# Nanobody substitutions against a DUF433 protein

The target is an archaeal DUF433 domain-containing protein.

Target sequence: MSQVTRRIVRELHDEPHLEGRRITVQFIKEQVEERGLDPRTVADRHDLDVADVYRALTYYHDHPEEMRTIERQQQSAIEKHDHLTTDPDDVRD

Starting nanobody, numbered sequentially along the chain: EVQLVESGGGVVQPGGSLRLSCVASRITSSSKHRAWYRQTPGNQRDWLATIYSGDITIYADSVKGRFTVSRDNAKNTVYLQMNSLRPEDTALYYCRDLRSNYWGQGTLVTVSS

Folding the sequences together gives this model.
Amino acid sequence: MSQVTRRIVRELHDEPHLEGRRITVQFIKEQVEERGLDPRTVADRHDLDVADVYRALTYYHDHPEEMRTIERQQQSAIEKHDHLTTDPDDVRD
Amino acid sequence: EVQLVESGGGVVQPGGSLRLSCVASRITSSSKHRAWYRQTPGNQRDWLATIYSGDITIYADSVKGRFTVSRDNAKNTVYLQMNSLRPEDTALYYCRDLRSNYWGQGTLVTVSS
């Protein structure tokens, strides 16, 4: 089975994601850049070609306004639901 | 707790080359992922390139083919090799540690005849 290089698309939802997968650009960026994981580890864990991981990271950095908008929208959604949780130890790196 | 120092900036003629250095002065491997940015007066910082663990690199289209990022882990140093420099490459160049989100102070590159 040949390795297929996936594009970044908005087919399954509005957030940019890998073609044919639900894995978003933001998820890959968080795994690599915020958690510090090696891109090859992320690819292996999610059954991706390493090139797909690089394509997502490049997309993130080439589209800063789009990615900031997505991050703001996600933060607003979290704040709407945050008063429904009482986890005082909710620590994100 | 990661501290970054950029160096190697200077004045160069169009078509020339410079190599910038970014030295991390920290103990652990927290500085595995590092990026280069540049900024001109009155503008936001532009992303140029990122190097990840395993020396895997990605580049902005504007510099692909002219700029190359490399690393010397023994020296905790990341380099930006800039070739075929143009006047529009004149900027303050910053190094950023992606995990800690720490920025260096920048090193100035001026491309002018």
């Amino acid at each position: 089975m040949s390795q297929v290089t996936r594009r970044i698309v908005r087919e399954l939802h509005d957030e940019p994601h890998l073609e044919g997968r639900r894995i978003t650009v933001q998820f890959i960026k968080e795994q690599v850049e915020e958690r510090g994981l090696d891109p090859r580890t992320v690819a292996d864990r999610h059954d991706l070609d390493v090139a797909d991981v690089y394509r997502a990271l490049t997309y993130y950095h080439d589209h800063p306004e789009e990615m900031r908008t997505i991050e703001r929208q996600q933060q607003s959604a979290i704040e709407k639901h945050d008063h429904l949780t009482t986890d005082p130890d909710d620590v994100r790196d | 707790e990661v501290q970054l120092v950029e160096s190697g900036g200077g004045v160069v003629q169009p078509g020339g080359s410079l190599r910038l250095s970014c030295v991390a002065s920290r103990i652990t491997s927290s500085s595995k992922h590092r990026a280069w940015y540049r900024q001109t007066p009155g503008n936001q910082r532009d992303w140029l390139a990122t190097i990840y663990s395993g020396d895997i690199t990605i580049y902005a289209d504007s510099v692909k083919g002219r700029f190359t990022v490399s690393r010397d882990n023994a020296k905790n140093t990341v380099y930006l090799q800039m070739n075929s420099l143009r006047p529009e490459d004149t900027a303050l160049y910053y190094c950023r540690d992606l995990r800690s989100n720490y920025w260096g102070q920048g090193t100035l590159v001026t491309v002018s005849s």

Every structure and outcome here is computed, and none comes from an experiment.

## 1. p.Ser53Val and p.Thr57Ala

Both substitutions lie in CDR2, where Ser53 hydrogen-bonds to target Asp38 and Thr57 makes no lasting contact. The mutant ranks better than the starting design and becomes the baseline.

Val53 rests against Asp38, and binder Tyr52 and Ile58 both gain contact with target Tyr54. The loop may settle more closely around that aromatic ring, though neither substitution can be credited alone.

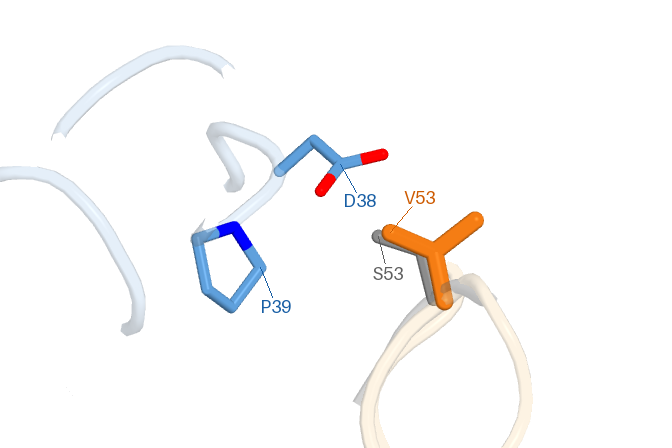
The p.Ser53Val site, with the old side chain in gray, the new one in orange, and target Asp38 and Pro39 in blue. Only one of the repeated predictions is pictured each time, with dashes for its possible hydrogen bonds; the text counts only contacts that most of the models share.

## 2. p.His33Tyr

His33 in CDR1 touches target Val32 and Gly36 and hydrogen-bonds to the backbone of target Leu37. Tyrosine ranks worse, so histidine stays.

The nanobody binds in a different orientation in the model, with Tyr33 hydrogen-bonding to target Glu33 and meeting target Leu57 and His61. The larger ring probably cannot reproduce histidine's fit against the target loop.

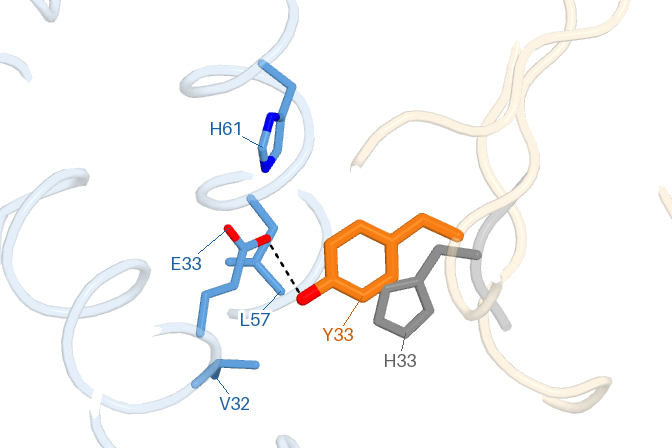
The p.His33Tyr site with target Val32, Glu33, Leu57 and His61, the old binder superposed on the new pose.

## 3. p.Arg99Asn

Arg99 in CDR3 only brushes the target from Glu33 to Gly36. The mutant ranks about level with the baseline and is not kept.

Asn99 grazes target Gly36, while binder Tyr52 adds packing against target Glu33. Arginine's length and charge seem to contribute little in this baseline.

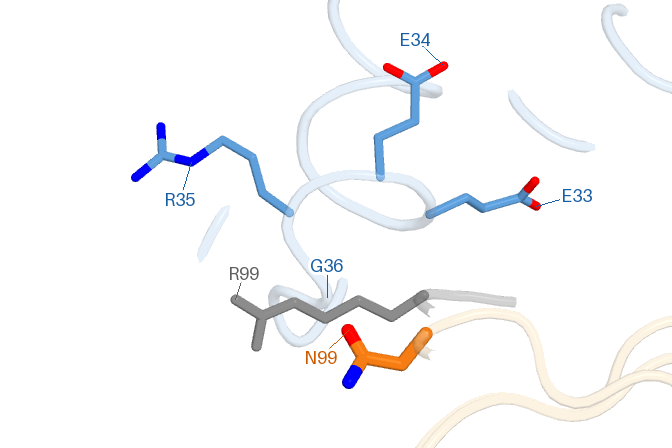
The p.Arg99Asn site beside target Glu33, Glu34, Arg35 and Gly36.

## 4. p.Arg99Leu

The same arginine, loosely touching target Glu33 to Gly36, becomes a hydrophobic leucine. The ranking is essentially unchanged, and Arg99 remains.

Leu99 skims the same stretch, and binder Tyr52 again gains packing against target Glu33. With such light contact, side-chain chemistry probably has little influence.

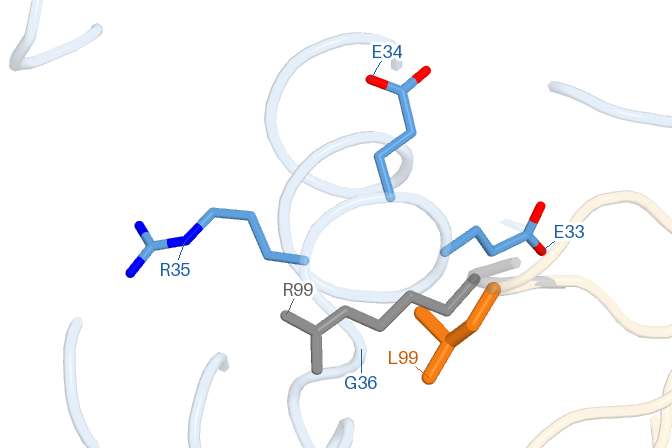
Target Glu33 to Gly36 alongside p.Arg99Leu.

## 5. p.Ser31Arg and p.Tyr52Met

Ser31 in CDR1 grazes target Gly36. Tyr52 in CDR2 lies against target Val32, Pro39, Tyr54 and Leu57 and hydrogen-bonds to target Glu33. Together the substitutions rank far worse and are discarded.

No reliable binding arrangement is predicted. Methionine lacks both the ring and the hydroxyl of tyrosine, a plausible cause, although the bulky Arg31 may contribute.

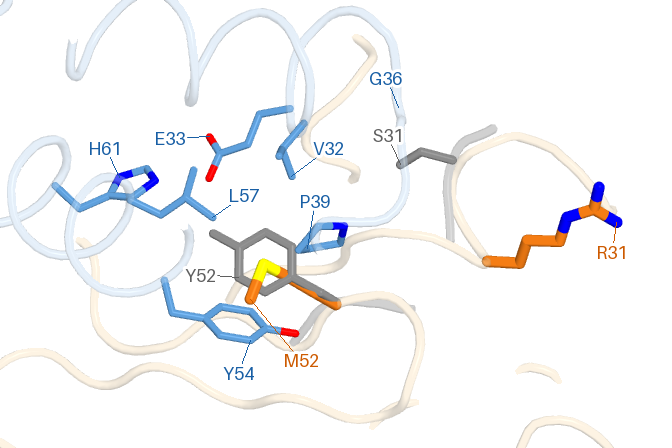
The p.Tyr52Met and p.Ser31Arg mutant superposed on the earlier pose, with target residues including Val32, Glu33, Gly36 and Tyr54.

## 6. p.Ser31Gly

Binder Ser31, in faint contact with target Gly36, loses its side chain. This mutant ranks about the same, leaving the baseline as it is.

Gly31 has no persistent target contact, and the serine appears dispensable.

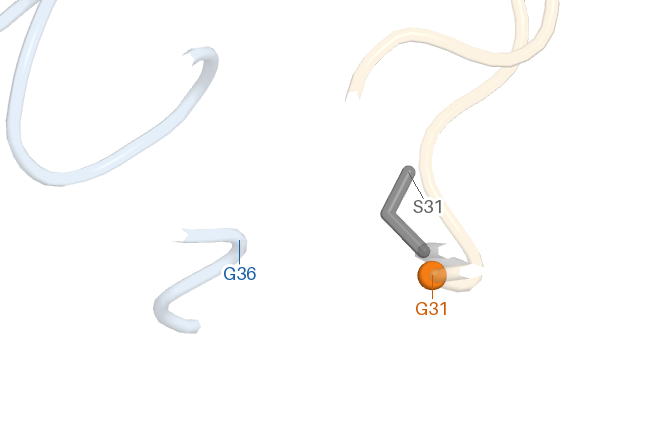
The p.Ser31Gly site near target Gly36.

## 7. p.Thr50Tyr and p.Ile58Thr

In CDR2, Thr50 lightly touches target Glu33 and His61, while Ile58 sits on the target helix at Tyr54, Leu57 and Thr58. The pair ranks far worse and is dropped.

The nanobody can no longer be placed with confidence. Tyrosine may crowd the interface, or the smaller, polar threonine may cover the helix poorly.

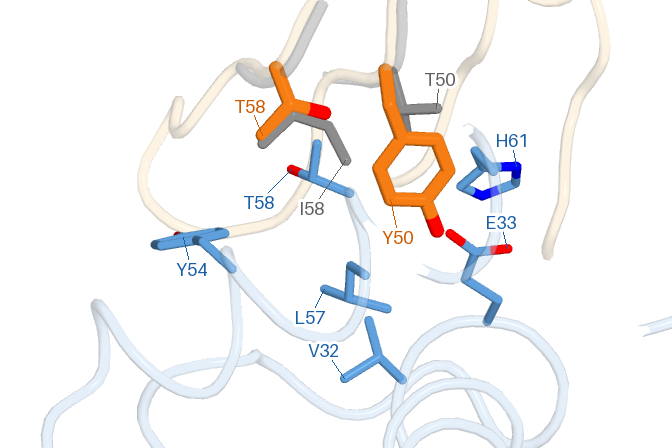
The p.Ile58Thr and p.Thr50Tyr mutant superposed on the earlier pose, with target residues including Glu33, Tyr54, Leu57, Thr58 and His61.

## 8. p.Tyr52Phe and p.Leu98Phe

Binder Tyr52 hydrogen-bonds to target Glu33 from within a hydrophobic patch, and Leu98 in CDR3 leans on the same glutamate. With phenylalanine at both positions the design ranks far worse, so neither is kept.

The predicted complex is too uncertain to assign contacts. Losing the Tyr52 hydroxyl, adding bulk at position 98, or both could disrupt the fit around Glu33.

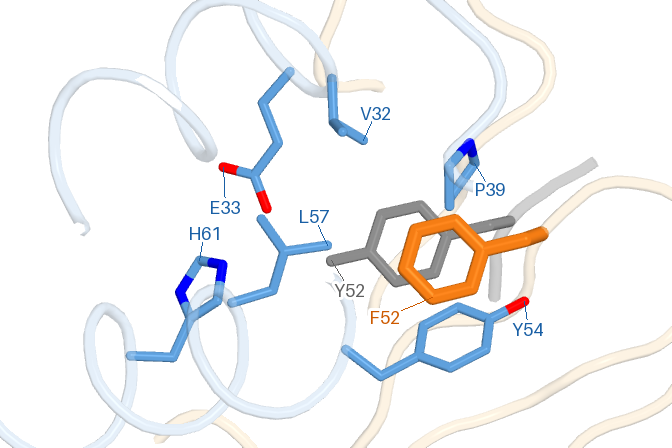
The p.Tyr52Phe site among target Val32, Glu33, Pro39, Tyr54, Leu57 and His61.

## 9. p.Leu98Ser

Binder Leu98, resting against target Glu33, becomes a small polar residue. The mutant ranks better and is the new baseline.

Ser98 keeps that contact and adds a hydrogen bond to the Glu33 backbone. Neighboring Arg99 now bonds to the backbone of target Glu34 and lies against target Gly36. Both glutamates sit near the end of a helix, where backbone carbonyls are often free, and a small hydroxyl side chain may let CDR3 reach them.

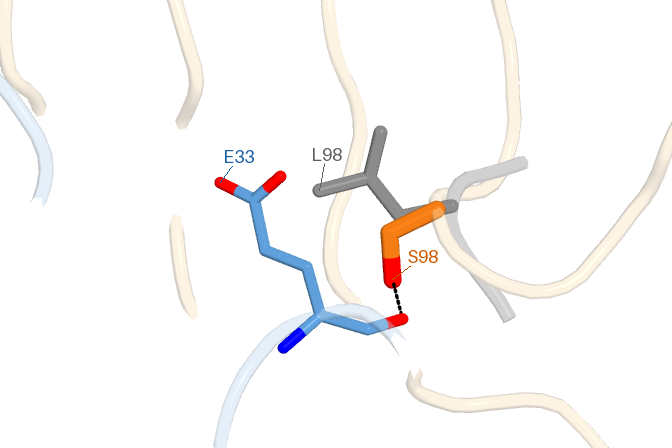
The p.Leu98Ser site against target Glu33.

## 10. p.Asn101Asp

Asn101 in CDR3 has no consistent partner on the target. Aspartate ranks about equal to it and is not carried forward.

Asp101 also stays clear of the target, so the added charge is probably too distant to matter.

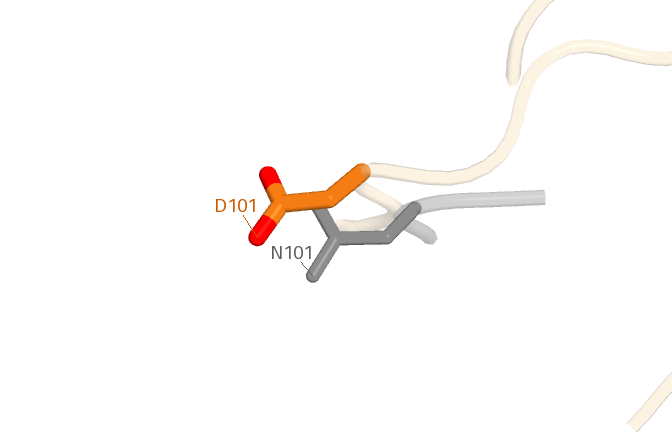
The p.Asn101Asp site, with no target residue near enough to show.

## 11. p.Tyr59Phe and p.Ser98Asn

Tyr59 in CDR2 brushes target Thr58, and binder Ser98 hydrogen-bonds to the backbone of target Glu33. This combination ranks worse, and the baseline holds.

The nanobody shifts, and Phe59 makes no stable contact. Asn98 touches Glu33 without the hydrogen bond, while binder Arg99 loses its bond to target Glu34 and its contact with target Arg35. Asparagine may have unsuitable geometry for this backbone, though an effect of Phe59 cannot be excluded.

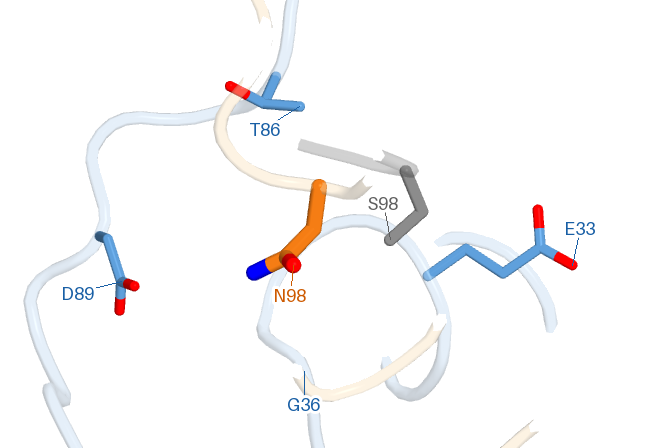
The p.Ser98Asn site with target Glu33, Gly36, Thr86 and Asp89, the old binder superposed on the new pose.

## 12. p.Ile56Leu and p.Arg99Gly

Ile56 in CDR2 contacts target Tyr54. Binder Arg99 bonds to the target backbone at Glu34 and lies along target Arg35 and Gly36. The result ranks far worse and is set aside.

Leu56 touches target Arg40 and Tyr54, but Gly99 only grazes target Glu33 and Glu34. Binder Tyr52 loses contact with Tyr54, and binder Ser98 loses its backbone bond. Arg99 may matter more now that it is engaged, and leucine's different branching may also disturb CDR2.

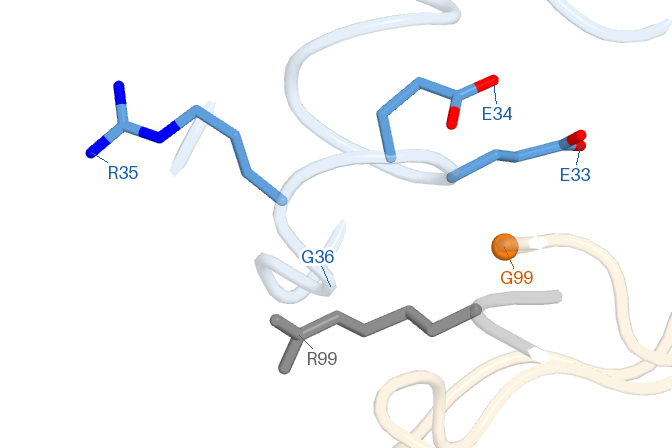
The p.Arg99Gly site facing target Glu33 to Gly36.

## 13. p.Gly54Leu and p.Ile58Met

In CDR2, Gly54 just reaches target Arg40, and Ile58 covers target Tyr54, Leu57 and Thr58. Against the baseline the mutant ranks far worse, and both substitutions are dropped.

No dependable pose emerges, so contacts cannot explain the result. The loop may need glycine's backbone freedom, or flexible methionine may fit the helix less well than isoleucine.

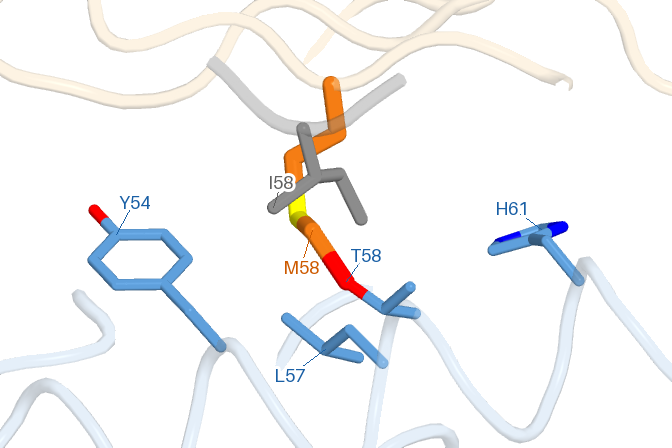
The p.Ile58Met site with target Tyr54, Leu57, Thr58 and His61.

## 14. p.Tyr52Phe and p.Ile56Met

Binder Tyr52 contacts target Val32, Glu33, Pro39, Tyr54 and Leu57, with a hydrogen bond to Glu33. Binder Ile56 also touches Tyr54. This pair ranks far worse and is not retained.

The prediction leaves the binding mode unresolved. Both mutants carrying Phe52 behave this way, which suggests that the hydroxyl matters, although its removal is never tested alone.

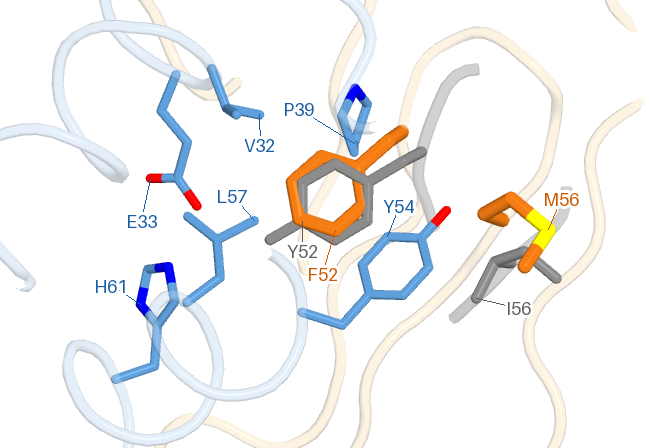
The p.Tyr52Phe and p.Ile56Met sites with target Val32, Glu33, Pro39, Tyr54, Leu57 and His61.

## 15. p.Gly54Asn and p.Arg99Tyr

Binder Gly54 brushes target Arg40, while binder Arg99 engages the target's Glu34 backbone, Arg35 and Gly36. The mutant ranks far worse, so the baseline stands.

Asn54 hydrogen-bonds to target Tyr54, and Tyr99 to the backbone of target Gly36. However, binder His33 loses its hold on target Gly36 and Leu37, and binder Ser98 loses its bond to target Glu33. The new bonds apparently do not compensate for those displaced.

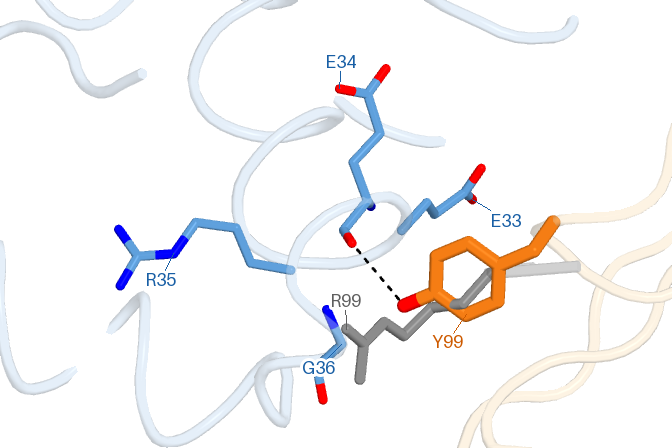
The p.Arg99Tyr site next to target Glu33 to Gly36.

## 16. p.Ile56Val and p.Ser98Thr

Binder Ile56 rests on target Tyr54, and binder Ser98 touches target Glu33 and bonds to its backbone. The mutant ranks better, and both substitutions enter the baseline.

Val56 and Thr98 preserve the same interactions, so the contacts at these positions do not explain the gain. Threonine's branching may steady the hydroxyl, or the shorter valine may fit more easily.

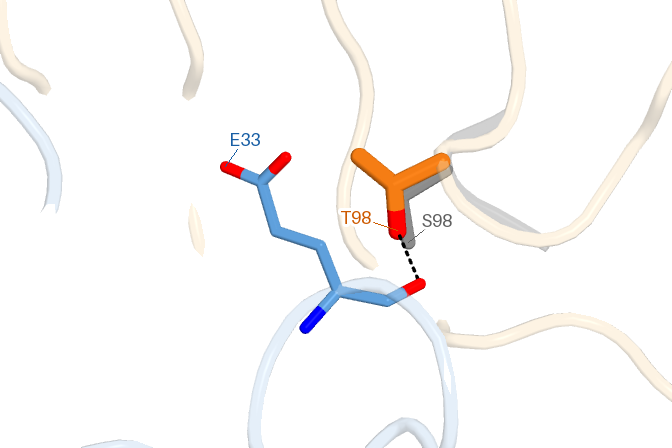
The p.Ser98Thr site beside target Glu33.

## Final design

Mutant 16 is the overall best. It carries p.Ser53Val, p.Ile56Val, p.Thr57Ala and p.Leu98Thr, ranks far better than the start, and has a confidently predicted interface.

Final sequence: EVQLVESGGGVVQPGGSLRLSCVASRITSSSKHRAWYRQTPGNQRDWLATIYVGDVAIYADSVKGRFTVSRDNAKNTVYLQMNSLRPEDTALYYCRDTRSNYWGQGTLVTVSS

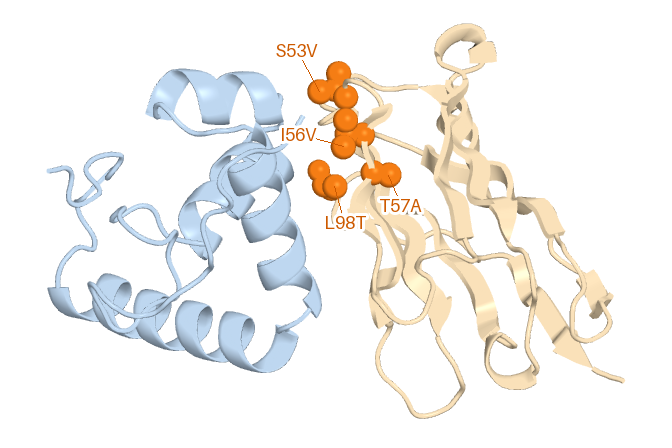
The final complex, with the target in pale blue, the binder in pale orange, and side chains that differ from the start as orange spheres.

## What this target wants from a binder

The predictions favor hydrogen bonds to the target backbone from Val32 to Leu37, where a helix gives way to a loop. Binder His33 bonds to Val32 and Leu37, a small hydroxyl residue at position 98 to Glu33, and Arg99 to Glu34. That arginine is replaceable beside Leu98 but appears to matter beside Ser98.

They also favor tyrosine at binder position 52, covering target Val32, Pro39, Tyr54 and Leu57 while bonding to Glu33. Compact, branched hydrophobic residues surround it: Val53 on target Asp38, and Val56 and Ile58 around target Tyr54. In the framework, Trp47 meets target His61, Gln44 bonds to target Arg68, and Asp61 sits near the like-charged target Asp62, but none of these is varied.

Tyrosine at binder position 33 is best avoided. On evidence from paired substitutions only, so is replacing Tyr52, Gly54, Ile58 or an engaged Arg99, or placing phenylalanine or asparagine at position 98. The single substitutions at peripheral positions 31 and 101 make little predicted difference.